A protein surface that mixes arginines with exposed hydrophobic side chains poses two problems at once: a partner has to bury the nonpolar groups without stranding the charges beside them. The site considered here, on a PilZ domain-containing protein from Sphingomonas, was such a surface, formed mainly by two loops and the adjoining part of a helix. The binder was a nanobody.

Target sequence: MSVQPIDAHEQRANLRLTLHAEGRLSEPYAGQHGIELLDISSTGARISTYRRFHTGQTLYLTVDQLRSIKCEVRWSRPGEVGVAFERPLHVAILEHLAAAHRT

Starting nanobody: DVQLVESGGGLVQPGGSLRLSCAASGFTFSLLIMGWFRQAPGKEREFIGAILRSGGSTYYAVSEKGRFTISRDNSKNTLYLQMNSLRPEDTAVYYCAASRELPLGDYPDDFDYWGQGTLVTVSS

The two are predicted to dock like this:
């Protein structure tokens, strides 16, 4: 697909991968917690967790062999939290994750 | 520990081609994620592209115009950068970079190990 003059990430800004990947969330100065990643895009993720968080809270997400991702909580509800990434993931990294979790 | 040594830099005429090499040691090469950066005088280090673990994909800076190609040879523990149609603005120190973990994108902070750099000068 030919990309727009701006860049390929903007044309795929809403690419969202449905995953069922185990991961961890960590809070600054607190421990890590096991979670399930429900979906992920270049800009954020939806995460299954029994923990509740505050909007704007900083968390660190670890999934697969990715470097720890600094996130900001966008919303939290029973069983689920939505986060935005401080830096967007490159589309090639999303494609790699899709291939690793295809089944 | 991972050690990276670049080679192949030098003086080249505009329009010419050059192939840079980066020899890696100290870790299983096929498991490294590797990339190339460059730094022109007075500028910040600029991402060129990266190649994921063996069997993985290659990706490039959005600004890359298709003149550069990244490849790896696991039998030689070597990363390559093929540069074609070189221009004076490609003059820079070129750095090999590596990480054991998948990077998030295209920032220097995504890579833990760096070579010393090799100078490429494009001039008549």
């Amino acid at each position: 697909m030919s990309v727009q003059p701006i860049d390929a990430h903007e044309q795929r800004a809403n690419l969202r991968l449905t995953l069922h990947a185990e991961g961890r969330l960590s809070e600054p100065y607190a421990g890590q917690h096991g979670i399930e990643l429900l979906d992920i895009s270049s800009t954020g993720a939806r995460i299954s967790t029994y923990r509740r968080f505050h909007t704007g809270q900083t968390l660190y997400l670890t999934v697969d062999q990715l470097r720890s991702i600094k996130c900001e909580v966008r919303w939290s509800r029973p069983g689920e939290v939505g986060v935005a990434f401080e830096r967007p993931l490159h589309v090639a990294i999303l494609e790699h994750l899709a291939a690793a979790h295809r089944t | 520990d991972v050690q990276l040594v670049e080679s192949g830099g030098g003086l080249v005429q505009p329009g010419g081609s050059l192939r840079l090499s980066c020899a890696a040691s100290g870790f299983t090469f096929s498991l490294l994620i590797m990339g190339w950066f460059r730094q022109a005088p007075g500028k910040e280090r600029e991402f060129i592209g990266a190649i994921l673990r063996s069997g993985g994909s290659t990706y490039y800076a959005v600004s890359e115009k298709g003149r550069f190609t990244i490849s790896r040879d696991n039998s030689k523990n070597t990363l390559y950068l093929q540069m074609n149609s070189l221009r004076p603005e490609d003059t820079a120190v070129y750095y090999c970079a590596a990480s054991r973990e998948l990077p998030l994108g295209d920032y220097p902070d995504d890579f833990d190990y760096w070579g010393q750099g090799t100078l490429v000068t494009v001039s008549s």

All structures and outcomes described here were computed, and none was verified by experiment. Residues were numbered sequentially along each chain, not by an antibody convention.

In the starting model, the nanobody's CDR3 lay against target residues Q65 to I69 and R87 to H90, while CDR2 met the helix carrying A92, I93 and H96. Every substitution was made in the nanobody, and each mutant was built on and compared with the best design so far, called the reference.

The first mutant combined L102→W, D109→G and D110→E in CDR3. L102 had rested against target Q65, L66 and H96, with main-chain hydrogen bonds to Q65 and R67. D109 had only grazed R67, whereas D110 had made a backbone hydrogen bond to it and a salt bridge with target R87. The mutant underperformed in silico. It could not be placed reliably on the target, so a poor fit of the bulky indole remained only one possible cause.

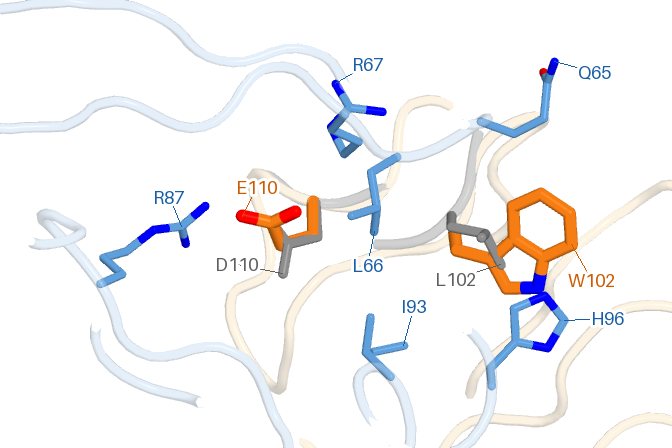
L102→W and D110→E are overlaid on the reference pose, with old side chains in gray, new ones in orange, and target Q65, L66, R67, R87, I93 and H96 in blue. The close-ups each come from a single predicted structure, whose polar contacts are dashed; the description keeps to bonds found in a majority of the models.

Next came Y59→V in CDR2, with E101→Q and P103→G in CDR3. Y59 had covered target H90, A92 and I93, E101 had paired with target R67, and P103 had leaned on I93. Predicted binding was reduced, and no dependable arrangement emerged. An aromatic surface, a charge and a backbone restraint had been removed together, and any of them might have mattered.

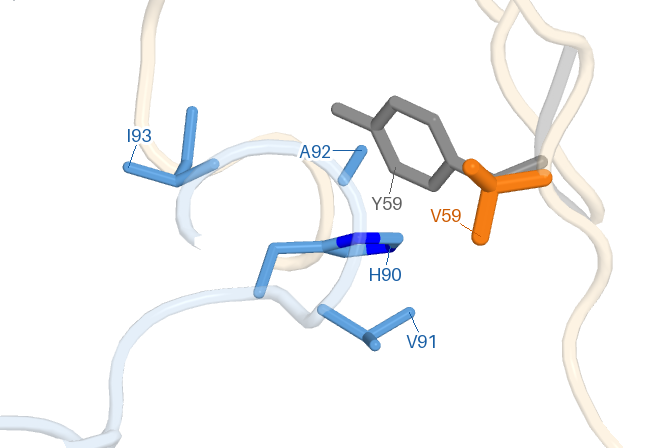
Y59→V is shown beside target H90, V91, A92 and I93.

Y59→L was then joined with L104→M and D110→W. Besides the tyrosine on the target helix and the aspartate by the arginines, this changed L104, which had nestled among target R67, I69 and L89 and hydrogen-bonded to H90, backbone to backbone. The mutant was predicted to bind more weakly. Its contacts were uncertain, but altered packing and the loss of an acid were both plausible costs.

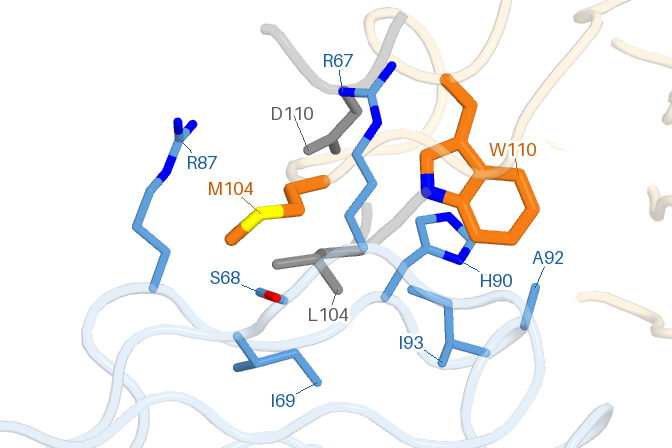
L104→M and D110→W appear with target residues including R67, I69, R87 and H90.

D110→R, made alone, reversed the charge of the residue that had engaged target R67 and R87. It was predicted to diminish binding. Although the complex was poorly defined, repulsion seemed likely, since the substitution put a cation where the target already presented two.

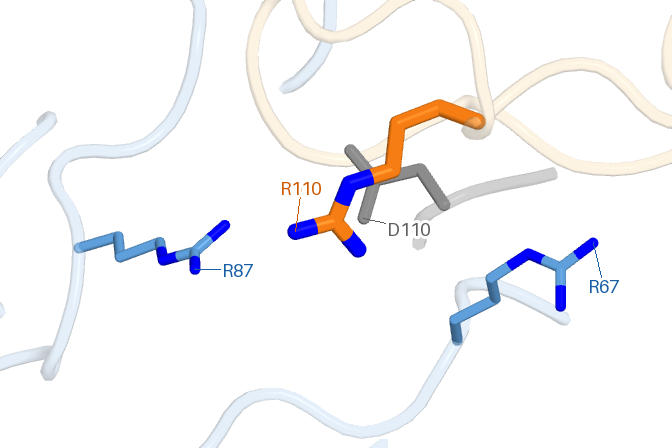
D110→R is shown with target R67 and R87.

Another mutant carried R53→L, L102→F and L104→Y. R53, in CDR2, had just brushed target Q65, while the leucines had supplied nonpolar contact with target L66, I69 and L89. It underperformed the reference in silico, with no clear binding geometry. Flat, rigid rings may have fitted badly in spaces occupied by branched side chains, though neither was tested separately.

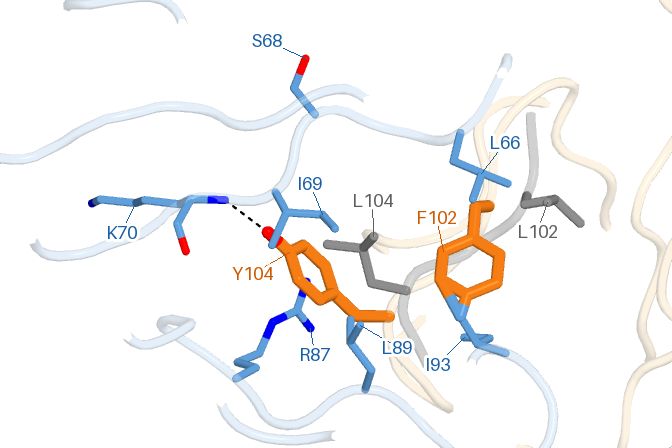
L104→Y and L102→F are drawn near target L66, I69, R87, L89 and I93.

L52→F and R53→K changed neighbors in CDR2, where L52 had touched target H96 and R53 had lain at the edge of Q65. Predicted binding was essentially unchanged, and the starting design remained the reference. F52 reached target I93 as well as H96, K53 hydrogen-bonded to Q65, and nanobody D110 settled against R67. Additional contacts thus did not automatically bring a computed advantage.

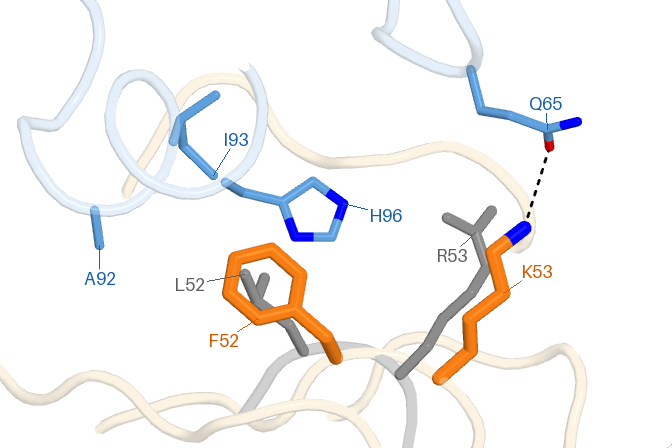
L52→F and R53→K are shown with target Q65, A92, I93 and H96.

L52→F was tried again, now with S54→G and D109→E. L52 had contacted target H96, S54 in CDR2 had lacked a steady partner, and D109 had scarcely reached target R67. This mutant outperformed the start in silico and became the reference, carrying all three substitutions forward. F52 again spanned I93 and H96, G54 made no lasting contact, and E109 formed a salt bridge with target R87. The extra methylene of glutamate probably brought the carboxylate within reach of that arginine, although the gain could not be assigned to one substitution.

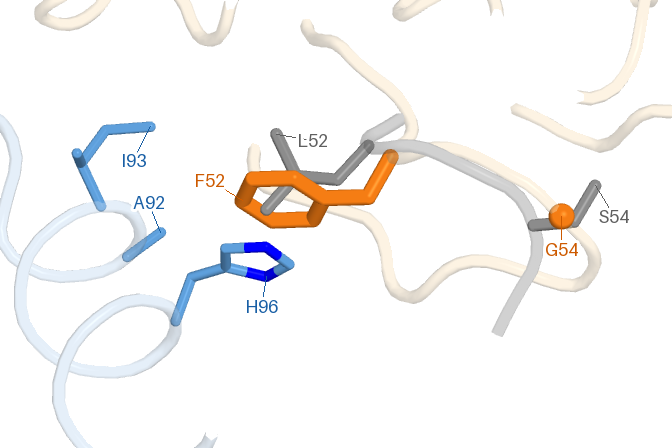
L52→F and S54→G appear with target A92, I93 and H96.

In this reference, R53 hydrogen-bonded to target Q65, and P103 lightly touched target L66, R67 and I93. With R53→T and P103→L, predicted binding was greatly reduced, and the nanobody's position became uncertain. Threonine may have been too short to reach Q65, and leucine lacked the ring by which proline restrains a loop.

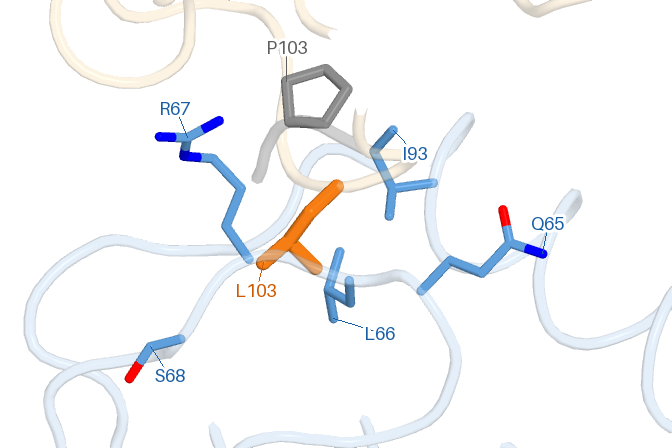
P103→L is superimposed on the reference pose near target Q65, L66, R67, S68 and I93.

F52→K, L102→D and G105→S followed. F52 had lain on target I93 and H96, L102 on Q65, L66 and H96, and G105 of CDR3 had skimmed H90 and I93. The mutant was predicted to bind far more weakly. No trustworthy complex was obtained, but two charges had replaced hydrophobic groups at the interface, and stripping water from them was presumably costly.

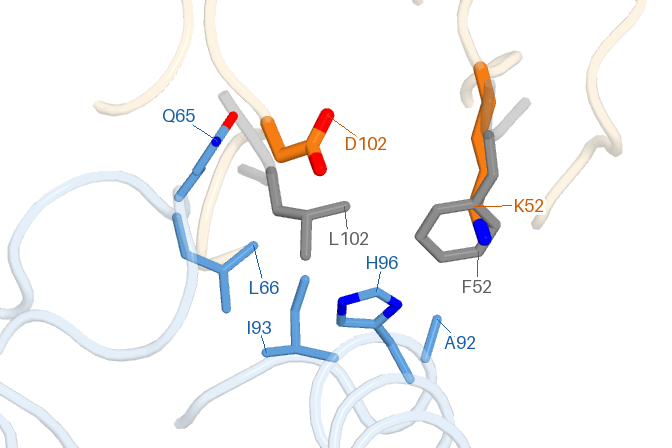
L102→D and F52→K are shown among target Q65, L66, A92, I93 and H96.

The next mutant united Y59→E, L104→G and D112→E. Y59 had covered target H90, A92 and I93, L104 had sat among L66, R67, I69 and L89, and D112 in CDR3 had formed an ion pair with R67. It underperformed severely in silico and adopted no well-defined orientation. Deleting the leucine side chain could have left a hydrophobic gap, though the other changes may have contributed.

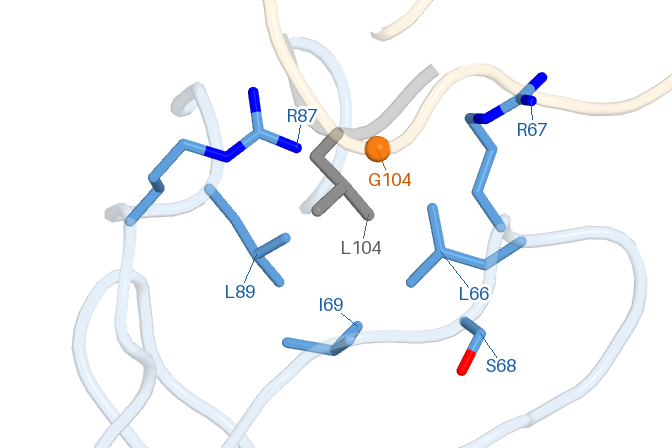
L104→G is laid onto the reference pose with target L66, R67, S68, I69, R87 and L89.

D110→A trimmed to a methyl group the side chain that had lain against target R67 and paired with R87. This alone was predicted to diminish binding sharply, leaving the contacts unresolved. Since alanine added neither bulk nor positive charge, the result suggested that the carboxylate itself was valuable, and that repulsion had been at most part of the problem with D110→R.

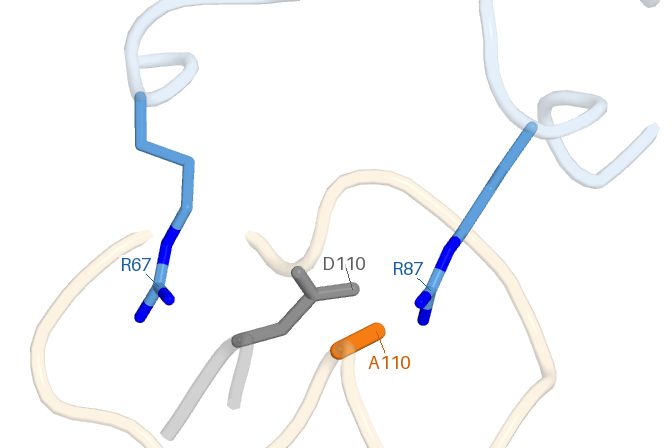
D110→A is drawn beside target R67 and R87.

D106→G removed a different CDR3 acid, one that had made only glancing contact with target H90. Predicted binding was greatly improved, and the mutant became the reference. G106 had no steady target contact, but nanobody Y107 gained a hydrogen bond to the backbone of target P88, and L102 exchanged its packing against Q65 for I93. The benefit therefore appeared indirect. Glycine may have allowed a backbone conformation that seated its neighbors better, or spared the interface an unpaired charge.

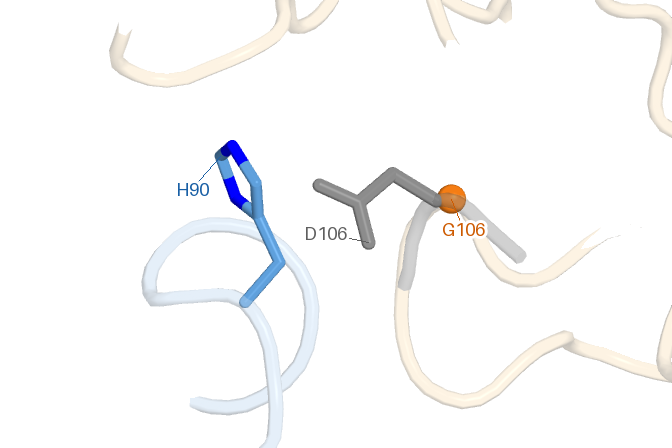
D106→G is shown with target H90.

P103→F placed an aromatic ring where proline had only skirted target L66, R67 and I93. The mutant was predicted to bind much more weakly and could not be positioned with confidence. Proline's sparse contacts did not explain so large a loss. A role in shaping CDR3 would have accounted for it, and was consistent with the earlier mutants containing glycine or leucine there.

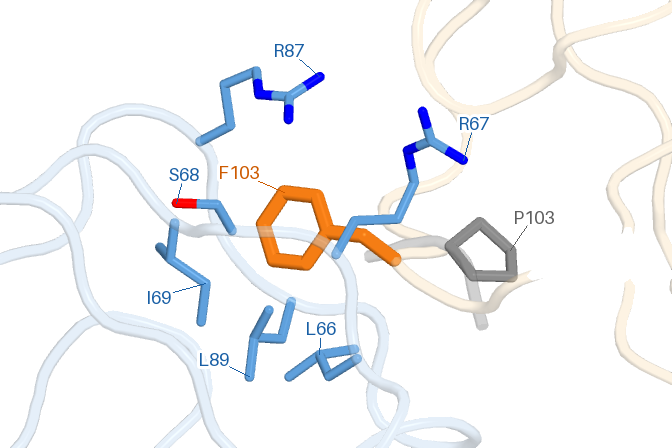
P103→F is overlaid on the reference pose beside target L66, R67, S68, I69, R87 and L89.

E101→W, L104→E and Y107→E redistributed charge along CDR3. E101 had paired with target R67, L104 had occupied the patch around L66, I69 and L89, and Y107 had rested on R87 and P88 while hydrogen-bonding to the latter. Predicted binding was heavily reduced, with no reliable structure to inspect. Extra negative charge was evidently not sufficient near these arginines, perhaps because one acid had left its partner and another had entered nonpolar surroundings.

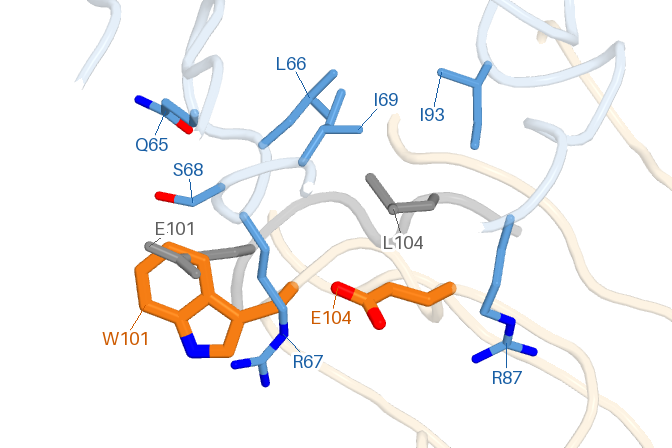
L104→E and E101→W appear with target residues including L66, R67, I69 and R87.

Y59→E was then made by itself, replacing the ring that had lain across target H90, A92 and I93. It underperformed by a wide margin in silico, and its mode of binding was unclear. Glutamate probably could not replace tyrosine's broad contact with the helix, an interpretation that also fitted the mixed mutants bearing valine or leucine at this position.

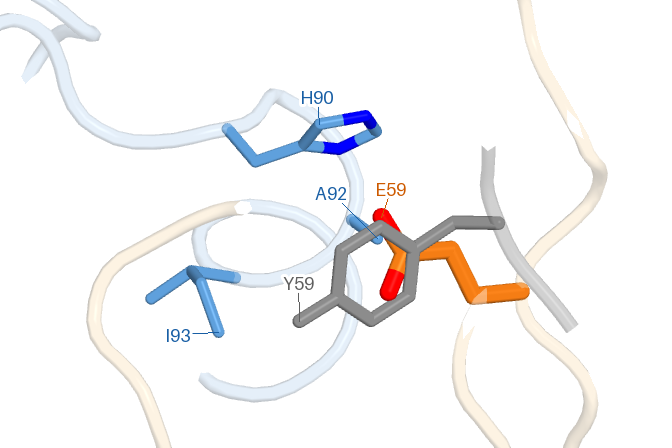
Y59→E is shown against target H90, A92 and I93.

F52→V and L102→G shortened two side chains that had shared target I93 and H96, with F52 also touching A92 and L102 touching L66. The pair was predicted to diminish binding greatly. The resulting geometry was uncertain, but both substitutions withdrew nonpolar surface from the same region, and glycine may also have loosened the main chain that had bonded to target Q65 and R67.

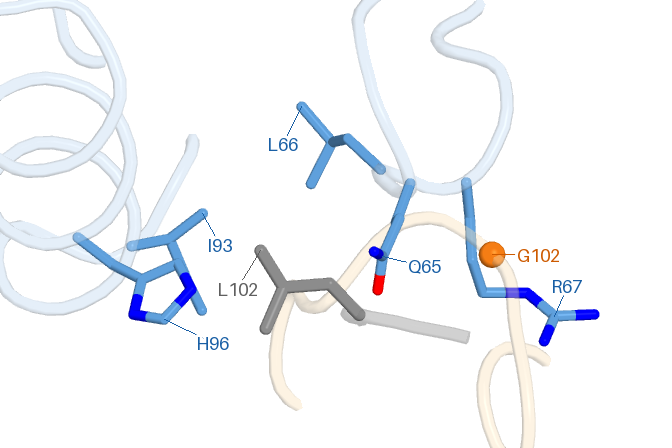
L102→G is superimposed on the reference pose with target Q65, L66, R67, I93 and H96.

I33→T in CDR1 was paired with R53→K. I33 had made no persistent contact with the target, and R53 had hydrogen-bonded to its Q65. Together they were predicted to boost binding, and both passed into the reference. K53 kept the hydrogen bond, T33 likewise found no steady partner, and nanobody L102 shifted its packing from target I93 back to Q65. These contacts offered little explanation, and neither substitution could be credited alone.

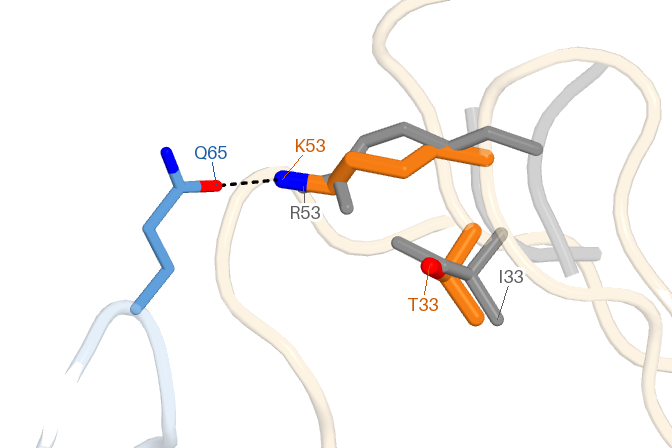
R53→K and I33→T are drawn with target Q65.

F52→L and K53→R restored two starting residues, where F52 had covered target A92, I93 and H96 and K53 had bonded to Q65. Predicted binding was reduced. R53 retained the bond to Q65, but L52 reached only H96, and a backbone hydrogen bond between nanobody framework residue Y60 and target H90 disappeared. Poorer coverage of the helix was a likely cause. Because the forward exchange had been neutral in the starting design, the value of this pair seemed to depend on the surrounding sequence.

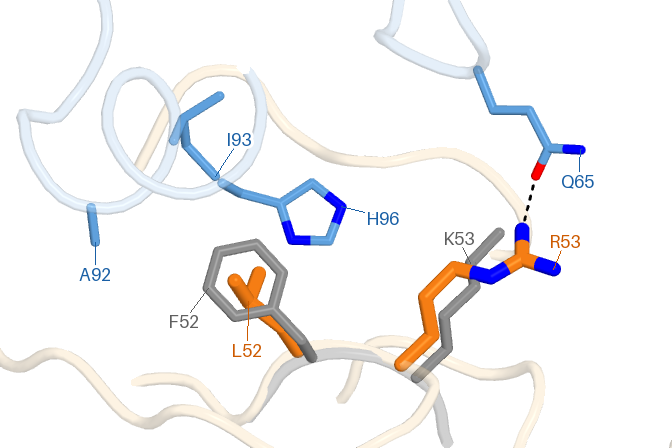
F52→L and K53→R are shown with target Q65, A92, I93 and H96.

L102→M and Y107→D altered the leucine that had contacted target Q65, L66 and H96 and the tyrosine that had lain on R87 and bonded to the P88 backbone. The mutant was predicted to bind more weakly. M102 preserved the main-chain hydrogen bonds and touched L66, I93 and H96. D107 formed a salt bridge with R87, but the P88 bond was gone and nanobody E109 lost its hold on R87. The new acid may simply have displaced an existing partner of that arginine, although a cost from methionine could not be excluded.

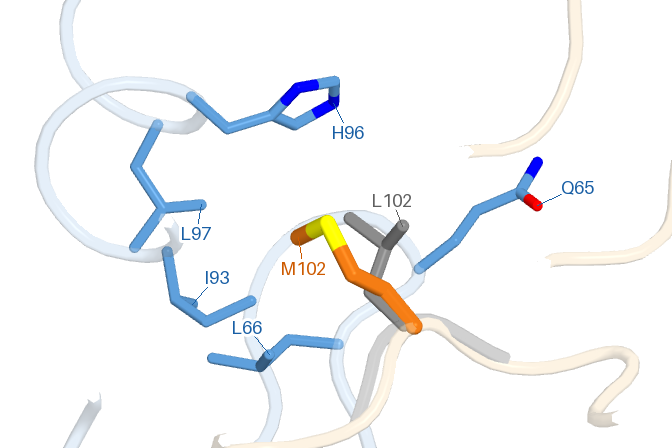
L102→M appears with target Q65, L66, I93, H96 and L97.

The best design overall thus carried I33→T, L52→F, R53→K, S54→G, D106→G and D109→E. It far outperformed the starting nanobody in silico, and its interface was predicted with moderate confidence.

Final nanobody: DVQLVESGGGLVQPGGSLRLSCAASGFTFSLLTMGWFRQAPGKEREFIGAIFKGGGSTYYAVSEKGRFTISRDNSKNTLYLQMNSLRPEDTAVYYCAASRELPLGGYPEDFDYWGQGTLVTVSS

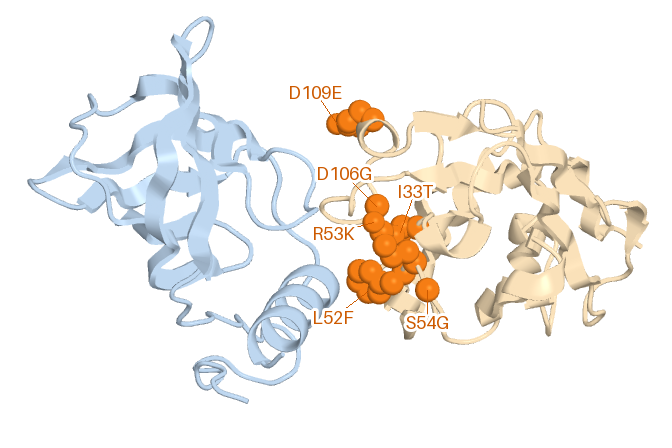
The whole final complex is shown with the target in pale blue, the nanobody in pale orange, and side chains that differ from the start as orange spheres.

Taken together, the predictions favored a binder with an aliphatic center flanked by well-placed acids. Leucines at nanobody positions 102 and 104 covered target L66, I69 and L89, while their main chain paired with Q65, R67 and H90. Nanobody S99, E101, D110 and D112 surrounded target R67, and E109 and D110 met R87. Aromatic residues suited the periphery, with F52 and Y59 on the target helix and Y107 at R87 and P88, while a long hydrogen-bond donor at position 53 reached Q65. Within CDR3, proline at 103 and glycine at 106 were preferred despite little direct contact, probably for the shape they gave the loop.

The predictions most directly disfavored removing or reversing the charge of the nanobody's D110, putting an acid in place of Y59, and exchanging P103 for a bulky ring. Mutants that made either central leucine aromatic, charged or glycine also fared poorly, though always alongside other substitutions. Negative charge appeared useful where it could reach a target arginine without taking the place of a hydrophobic contact or displacing another acid.